# A minibinder against a bacterial putative inner membrane protein

A proline in a loop of the target, a bacterial putative inner membrane protein, sits at the heart of this site, surrounded by side chains of a 76-residue helical minibinder. All structures here are computer models, and each effect on binding is predicted by evaluating them, not measured.

Target sequence: MTTPCFRYQWDAAKALANRRKHGVSFDVAVGVFRDPLALTIADPAHSETEERWITLGVVPETGLLVVVHTWAEWSENEIDVRMISARRASRREQRDYEGGDL

Starting binder: SYKDLRELFREKIRELAEKHGLSEEEVHAKLIEVFPDFPFSEVYPYFSKGVPAEELDRFLRNVIDEKAAELDRKLQ

Co-folded model of the target and the binder:
Amino acid sequence: MTTPCFRYQWDAAKALANRRKHGVSFDVAVGVFRDPLALTIADPAHSETEERWITLGVVPETGLLVVVHTWAEWSENEIDVRMISARRASRREQRDYEGGDL
Amino acid sequence: SYKDLRELFREKIRELAEKHGLSEEEVHAKLIEVFPDFPFSEVYPYFSKGVPAEELDRFLRNVIDEKAAELDRKLQ
Repeated sequence: MTTPCFRYQWDAAKALANRRKHGVSFDVAVGVFRDPLALTIADPAHSETEERWITLGVVPETGLLVVVHTWAEWSENEIDVRMISARRASRREQRDYEGGDL
Repeated sequence: SYKDLRELFREKIRELAEKHGLSEEEVHAKLIEVFPDFPFSEVYPYFSKGVPAEELDRFLRNVIDEKAAELDRKLQ
């Protein structure tokens, strides 16, 4: 079994807006994908041309984050992940993370 | 299932924290640092379409065991 290669990318203007609004940089937020306890669900709202996903995961020294992102196969073993937004989790989302259900 | 994999990971955190006198939060952070850069929660449903679920489960359990053992050695 071969694990896919992941590439993380984002629009610089959106990253700046996200940092101003939420105090979270996308550079830090990609760390949620390294958390083996992370929870990911499809975001059914507003995905007309691409699938959007919500990932809830811990980034060390930052805390539990909620990340909205895409997931697209670039080639057979290559996945593009585009960051759309990132913010700190609410108390309800913290409970969801602990329980393993979103 | 992914729920079972998350519980295995939590078990490894508790075991290492107890063995080395660290908090579970500290061990969790250290395990994240040694884990491969791929999203466990997203790969599980993706691979289950092209790989038997039992094979994917075994593969991911082996990754968890391997990385827990790696951290255990580093904490010695």

That proline is the target's Pro36, and the binder's first two helices gather around its loop. Helix 3 lies across an aromatic patch made of target Phe6, Phe33 and Trp71, while helix 4 meets the target's N-terminus. Each design is built on the running best, initially the starting binder, and compared with it.

## Around the target's Pro36 loop

The first design, F40L/A68V, is predicted to be neutral. At binder position 40, in helix 3, leucine rests against target Pro36 as phenylalanine does, suggesting that this contact needs no aromatic ring. Position 68, in helix 4, makes no lasting target contact with either side chain. Neither mutation is kept.

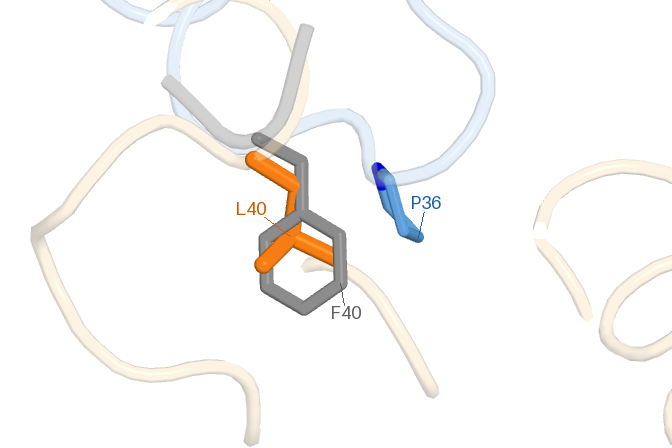
F40L beside target Pro36, with the old side chain in gray, the new one in orange and the target in blue. Throughout, dashed lines are the polar contacts of just the one model drawn; a bond that most other predictions lack is treated as absent in the text.

I32L/S41H gives a poorer predicted binder and is set aside. In helix 2, Leu32 still touches target Asp35 and Pro60 but trades Arg34 for Val58. In helix 3, His41 retains serine's contact with target Ala38 and hydrogen bond to Thr40, while the binder's neighboring Glu42 loses its bond to target His69. Either new shape could disturb the fit.

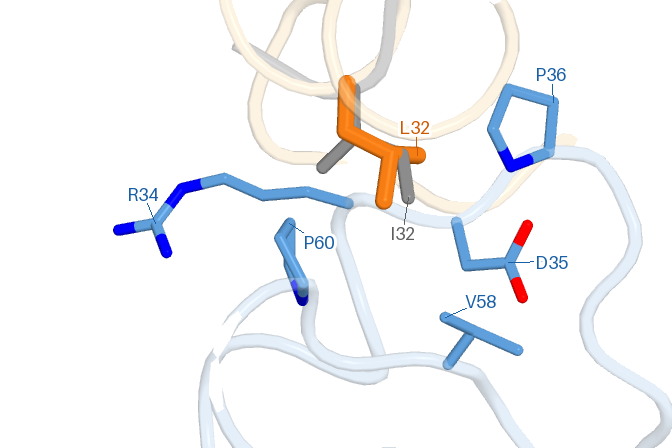
I32L among target Arg34, Asp35, Val58 and Pro60.

R6F/D37L is predicted to be strongly deleterious. In the running best, Arg6 of helix 1 hydrogen-bonds to the backbone of target Leu37 and Tyr97, and the binder's loop residue Asp37 forms a salt bridge with target Arg34. Nonpolar replacements can supply neither interaction. However, the variant cannot be placed reliably on the target, so the cause remains uncertain. Both mutations are dropped.

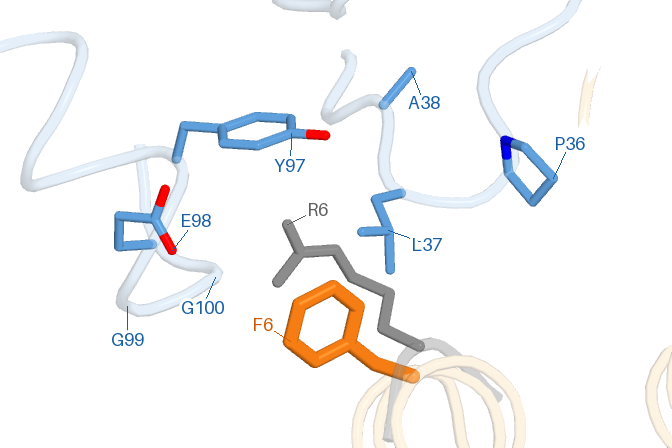
R6F, with the variant laid onto the earlier design's pose, near target Leu37 and Tyr97.

F9V makes a far better predicted binder and becomes the running best. Valine in helix 1 touches target Pro36 and Leu37 just as phenylalanine does, and the binder's Asp37 gains a contact with target Tyr8. The contacts alone do not explain so large an effect. Perhaps the smaller side chain lets the helix settle more comfortably against the loop.

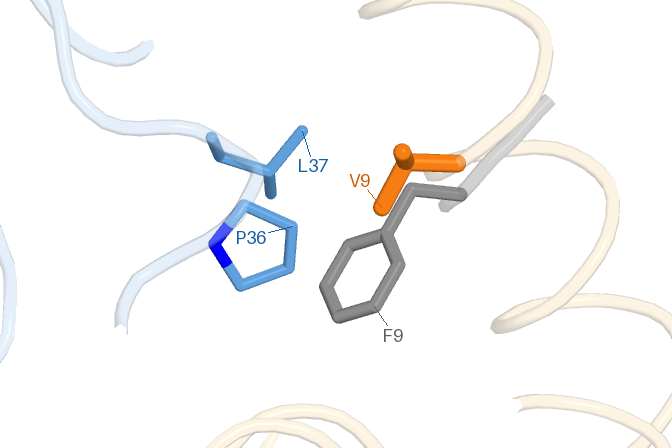
F9V against target Pro36 and Leu37.

F35W is predicted to be neutral and is not retained. This binder loop residue keeps its backbone hydrogen bond to target Arg34 and its contact with Pro36. The larger ring also leans on Arg34, and binder Phe59 picks up target Thr3, but the added contact brings no evident advantage.

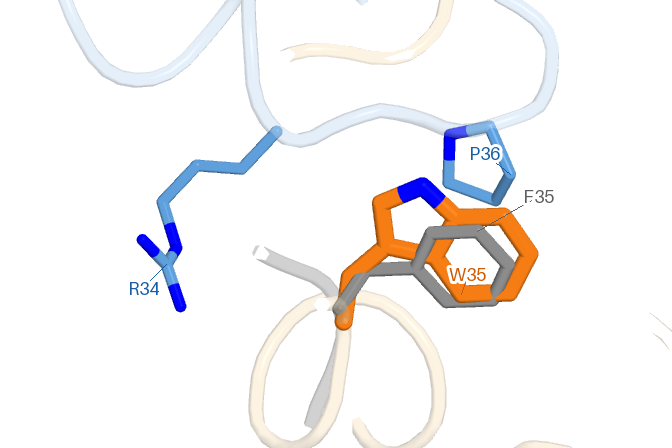
F35W beside target Arg34 and Pro36.

## The aromatic patch and its flanks

E42L/G50R is predicted to be beneficial, and both helix 3 mutations are carried forward. Although Glu42 hydrogen-bonds to target Thr55 and His69 in the starting model, it has no stable partner in the running best. Leucine instead nestles against target Phe6, Phe33, Thr40 and Trp71, a largely nonpolar surface. Arg50 forms a salt bridge with target Glu73 where glycine offers no lasting contact, and binder Phe47 gains target Met1 and Thr3. The benefit could come from removing a charge beside the aromatic rings, adding the salt bridge, or both.

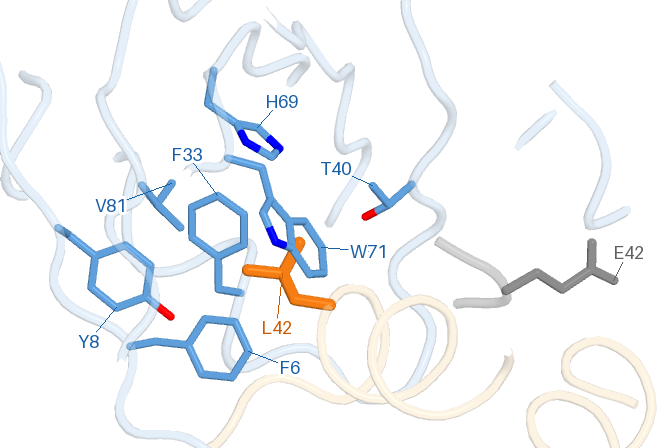
E42L, with the old binder laid onto the new pose, among target Phe6, Phe33, Thr40 and Trp71.

With I32F/F47L, the predicted effect is neutral. Phe32 preserves isoleucine's contacts, reaches target Gly31 and adds a backbone hydrogen bond to Arg34. In helix 3, Leu47 holds target Met1 but gives up Thr3 and Pro4. A gain may offset a loss, or both changes may matter little. The running best stays as it is.

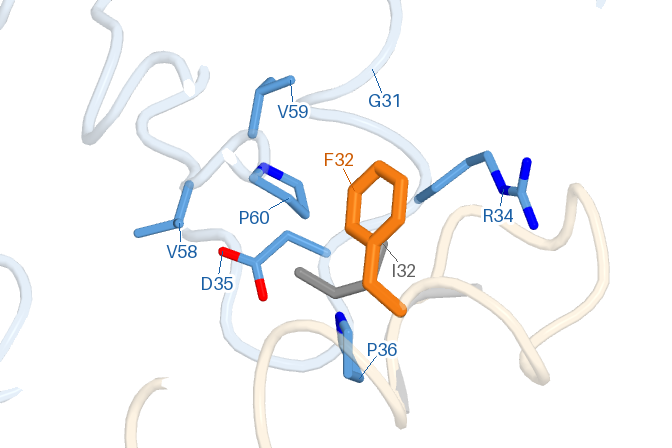
I32F near target Gly31, Arg34, Asp35 and Pro60.

## Between the target's loop and its C-terminal end

R6F/A29G yields a poorer predicted binder and is discarded. Phenylalanine still lies against target Leu37 and Leu39 but lacks arginine's hydrogen bonds to the backbone. In helix 2, Gly29 only grazes target Pro60, which alanine's methyl group contacts, and glycine also tends to destabilize helices. Both designs containing R6F fare badly, but neither tests it alone.

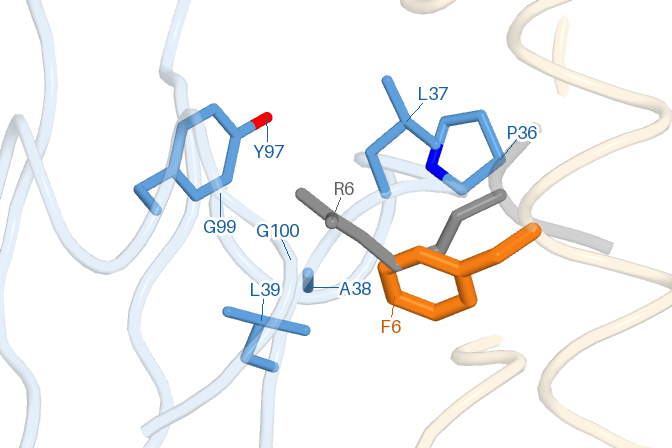
R6F beside target Leu37, Leu39 and Tyr97.

R6Y is predicted to be neutral, so arginine stays. Tyrosine covers target Leu37, Leu39 and Gly100 and hydrogen-bonds to the backbone of Tyr97 and Glu98. Like arginine, it combines a surface for packing with a polar tip, which may explain why it can substitute.

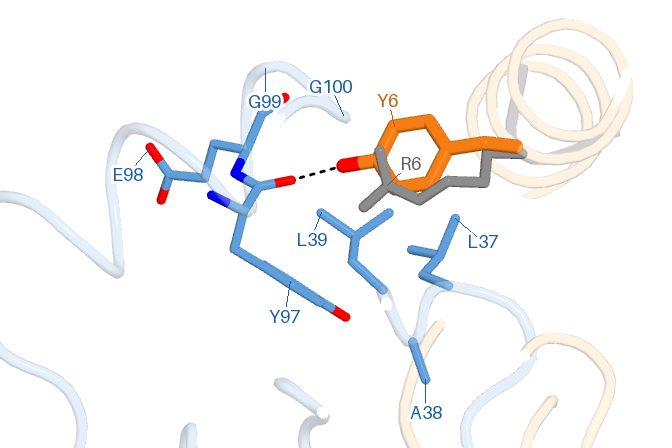
R6Y among target Leu37, Leu39, Tyr97, Glu98 and Gly100.

F40L, now on its own, gives a comparable predicted binder and is not adopted. Leucine again maintains the contact with target Pro36, which binder Leu31 now also touches. The salt bridge from binder Asp37 to target Arg34 disappears with no net penalty, suggesting that it is dispensable here.

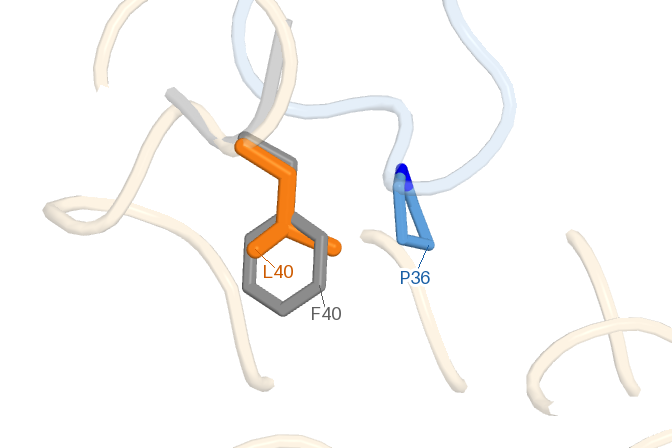
F40L against target Pro36.

For S41A, the prediction is also neutral. Alanine stays against target Ala38 but has no hydroxyl to bond with Thr40. A hydrogen bond at an interface often just replaces one to water, which may be why its loss costs so little. Serine remains in the running best.

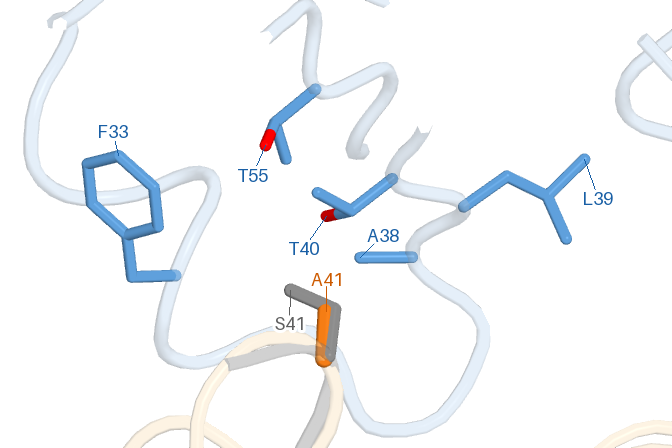
S41A near target Ala38 and Thr40.

## The target's two termini

L56K is predicted to be neutral and is left behind. Leu56, in helix 4, rests on target Met1, whereas lysine hardly reaches it, and binder Phe47 loses target Pro4. Chain ends are often mobile, so this peripheral packing may contribute little.

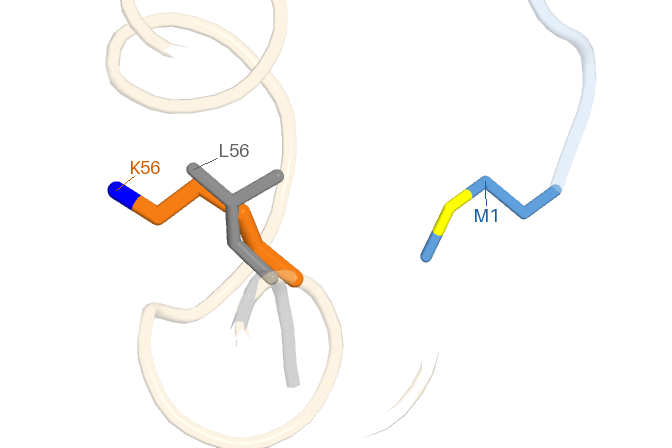
L56K beside target Met1.

R6L produces a similar predicted binder, leaving the running best unchanged. Leucine touches target Leu37 and Gly100 without any of arginine's hydrogen bonds. Losing those bonds is therefore not enough to explain the R6F designs. The shape of phenylalanine or the accompanying mutations may be responsible.

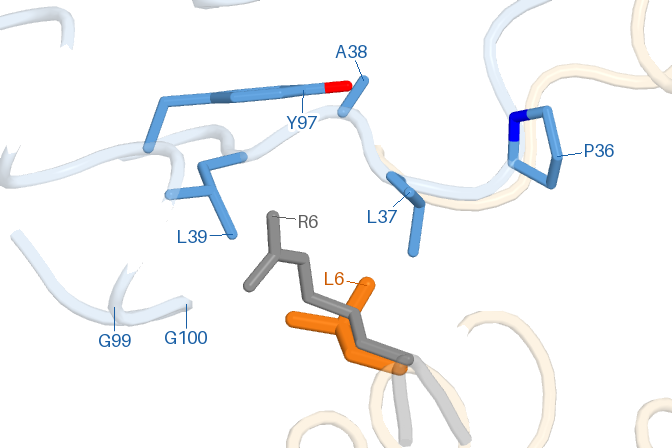
R6L near target Leu37, Tyr97 and Gly100.

## Helix 3 and the loop leading into it

L42Q is predicted to be neutral, and leucine stays. Glutamine lies against target Phe6, Phe33 and Trp71, giving up only Thr40. The patch thus appears to accept an uncharged polar side chain of about leucine's size, so hydrophobicity alone is unlikely to explain the gain from E42L/G50R.

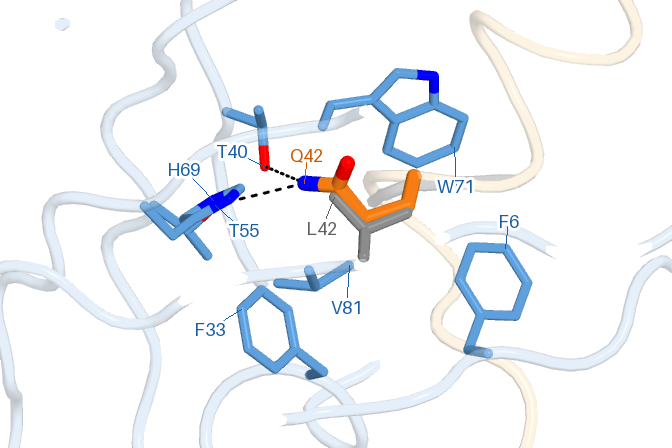
L42Q among target Phe6, Phe33, Thr40 and Trp71.

L42F/F47I is predicted to be deleterious and is rejected. Phe42 keeps target Phe6 and Trp71 but exchanges Phe33 and Thr40 for His69 and Val81. Ile47 merely brushes target Pro4, where phenylalanine spans Met1, Thr3 and Pro4. The ring at 42 may be too bulky, or the β-branched residue at 47 may fit poorly. The earlier design containing F47L sheds some of the same contacts without a net cost.

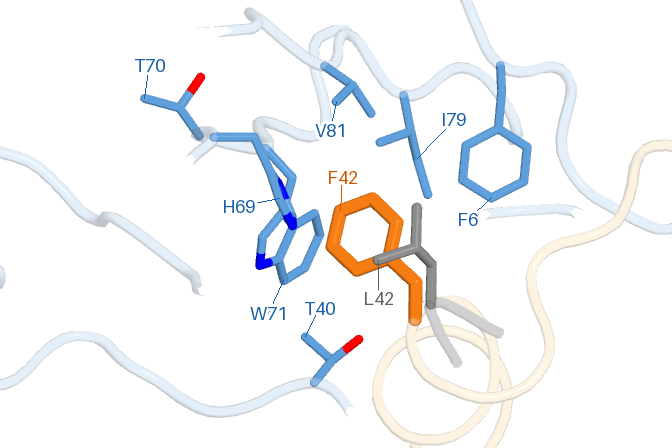
L42F among target Phe6, His69, Trp71 and Val81.

P39R/L42N is a poorer predicted binder, and neither mutation is kept. The binder's Pro39 sits on target Phe6 and Phe33 just before helix 3. Arginine loses Phe6, reaches Tyr8 and brings its positive charge close to target Arg34. Asn42 still contacts target Phe6, Phe33 and Trp71 but loses Thr40. Charge repulsion and the loss of proline's rigidity are plausible causes, though the short, polar asparagine may contribute.

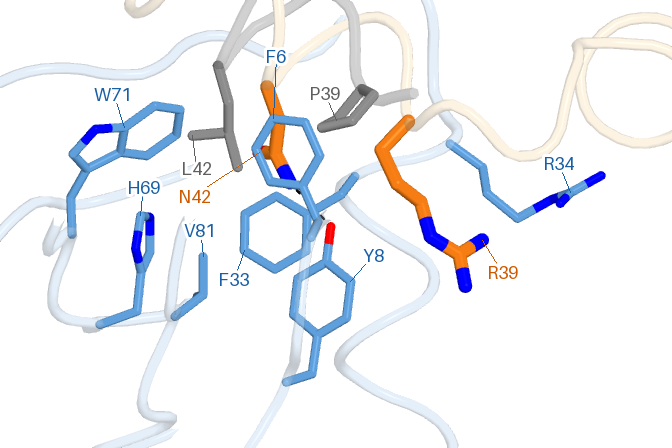
L42N and P39R near target Phe6, Tyr8, Phe33, Arg34 and Trp71.

F38Q gives a comparable predicted binder and is not taken up. At this binder loop position, glutamine touches target Thr3 just as phenylalanine does, so the ring seems to add little.

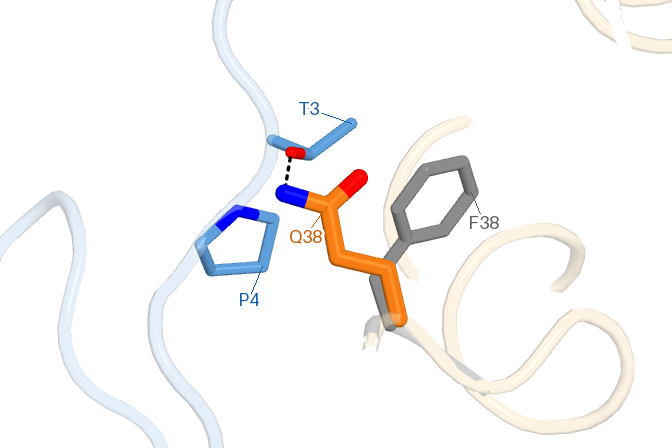
F38Q beside target Thr3 and Pro4.

P45T is predicted to be beneficial and joins the running best. Proline in helix 3 contacts only target Trp71, while threonine reaches both Trp53 and Trp71. Elsewhere, binder Tyr2 gains target Leu39 and binder Leu31 gains target Pro36, although binder Phe35 and Asp37 lose their bonds to target Arg34 and binder Val43 leaves target Phe6. The gain may reflect the wider packing, or a helix relieved of proline, which has no backbone NH to donate.

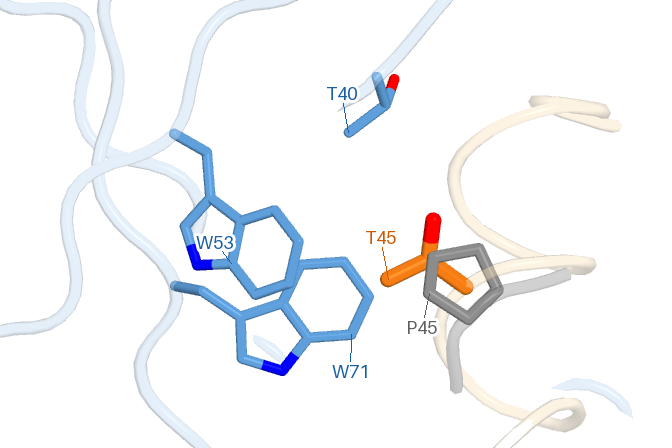
P45T near target Thr40, Trp53 and Trp71.

## What this target wants from a binder

The best design overall carries F9V/E42L/P45T/G50R. It is a far better predicted binder than the start, and its interface is modelled with confidence.

Final binder: SYKDLRELVREKIRELAEKHGLSEEEVHAKLIEVFPDFPFSLVYTYFSKRVPAEELDRFLRNVIDEKAAELDRKLQ

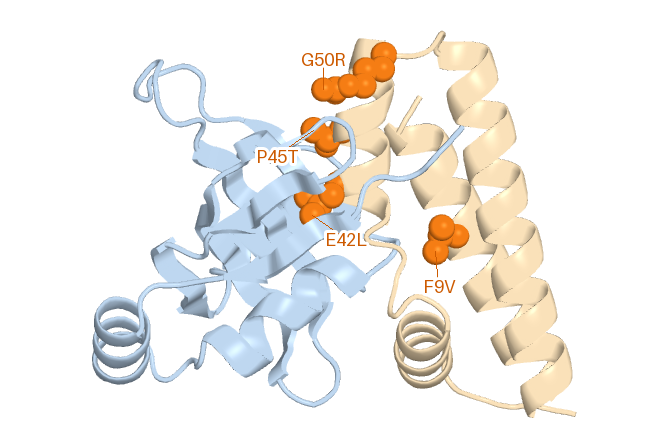
The final complex, with the target in pale blue, the binder in pale orange and the side chains that differ from the start as orange spheres.

The predictions favor a nonpolar collar around target Pro36 and Leu37, formed by binder positions 9, 31, 35 and 40, with Ile32 alongside. The clearest preference is for compact valine over phenylalanine at 9. Position 35 also accepts tryptophan, and 40 accepts leucine. At binder position 6, arginine, tyrosine and leucine all cover target Leu37 about equally well.

Along helix 3, the predictions favor a medium-sized, uncharged side chain at 42, either leucine or glutamine, against the aromatic patch, and threonine over proline at 45, against target Trp53 and Trp71. Arginine at 50 complements target Glu73, though its benefit is seen only together with E42L. Binder Phe47 covers the target's N-terminus, while positions 38, 41 and 56 each tolerate a change of chemistry.

The combinations to avoid are R6F with D37L or A29G, I32L/S41H, L42F/F47I and P39R/L42N. Because these come in pairs, no single mutation can be blamed. They suggest caution with extra bulk at binder positions 41 and 42, glycine in helix 2, and positive charge beside target Arg34.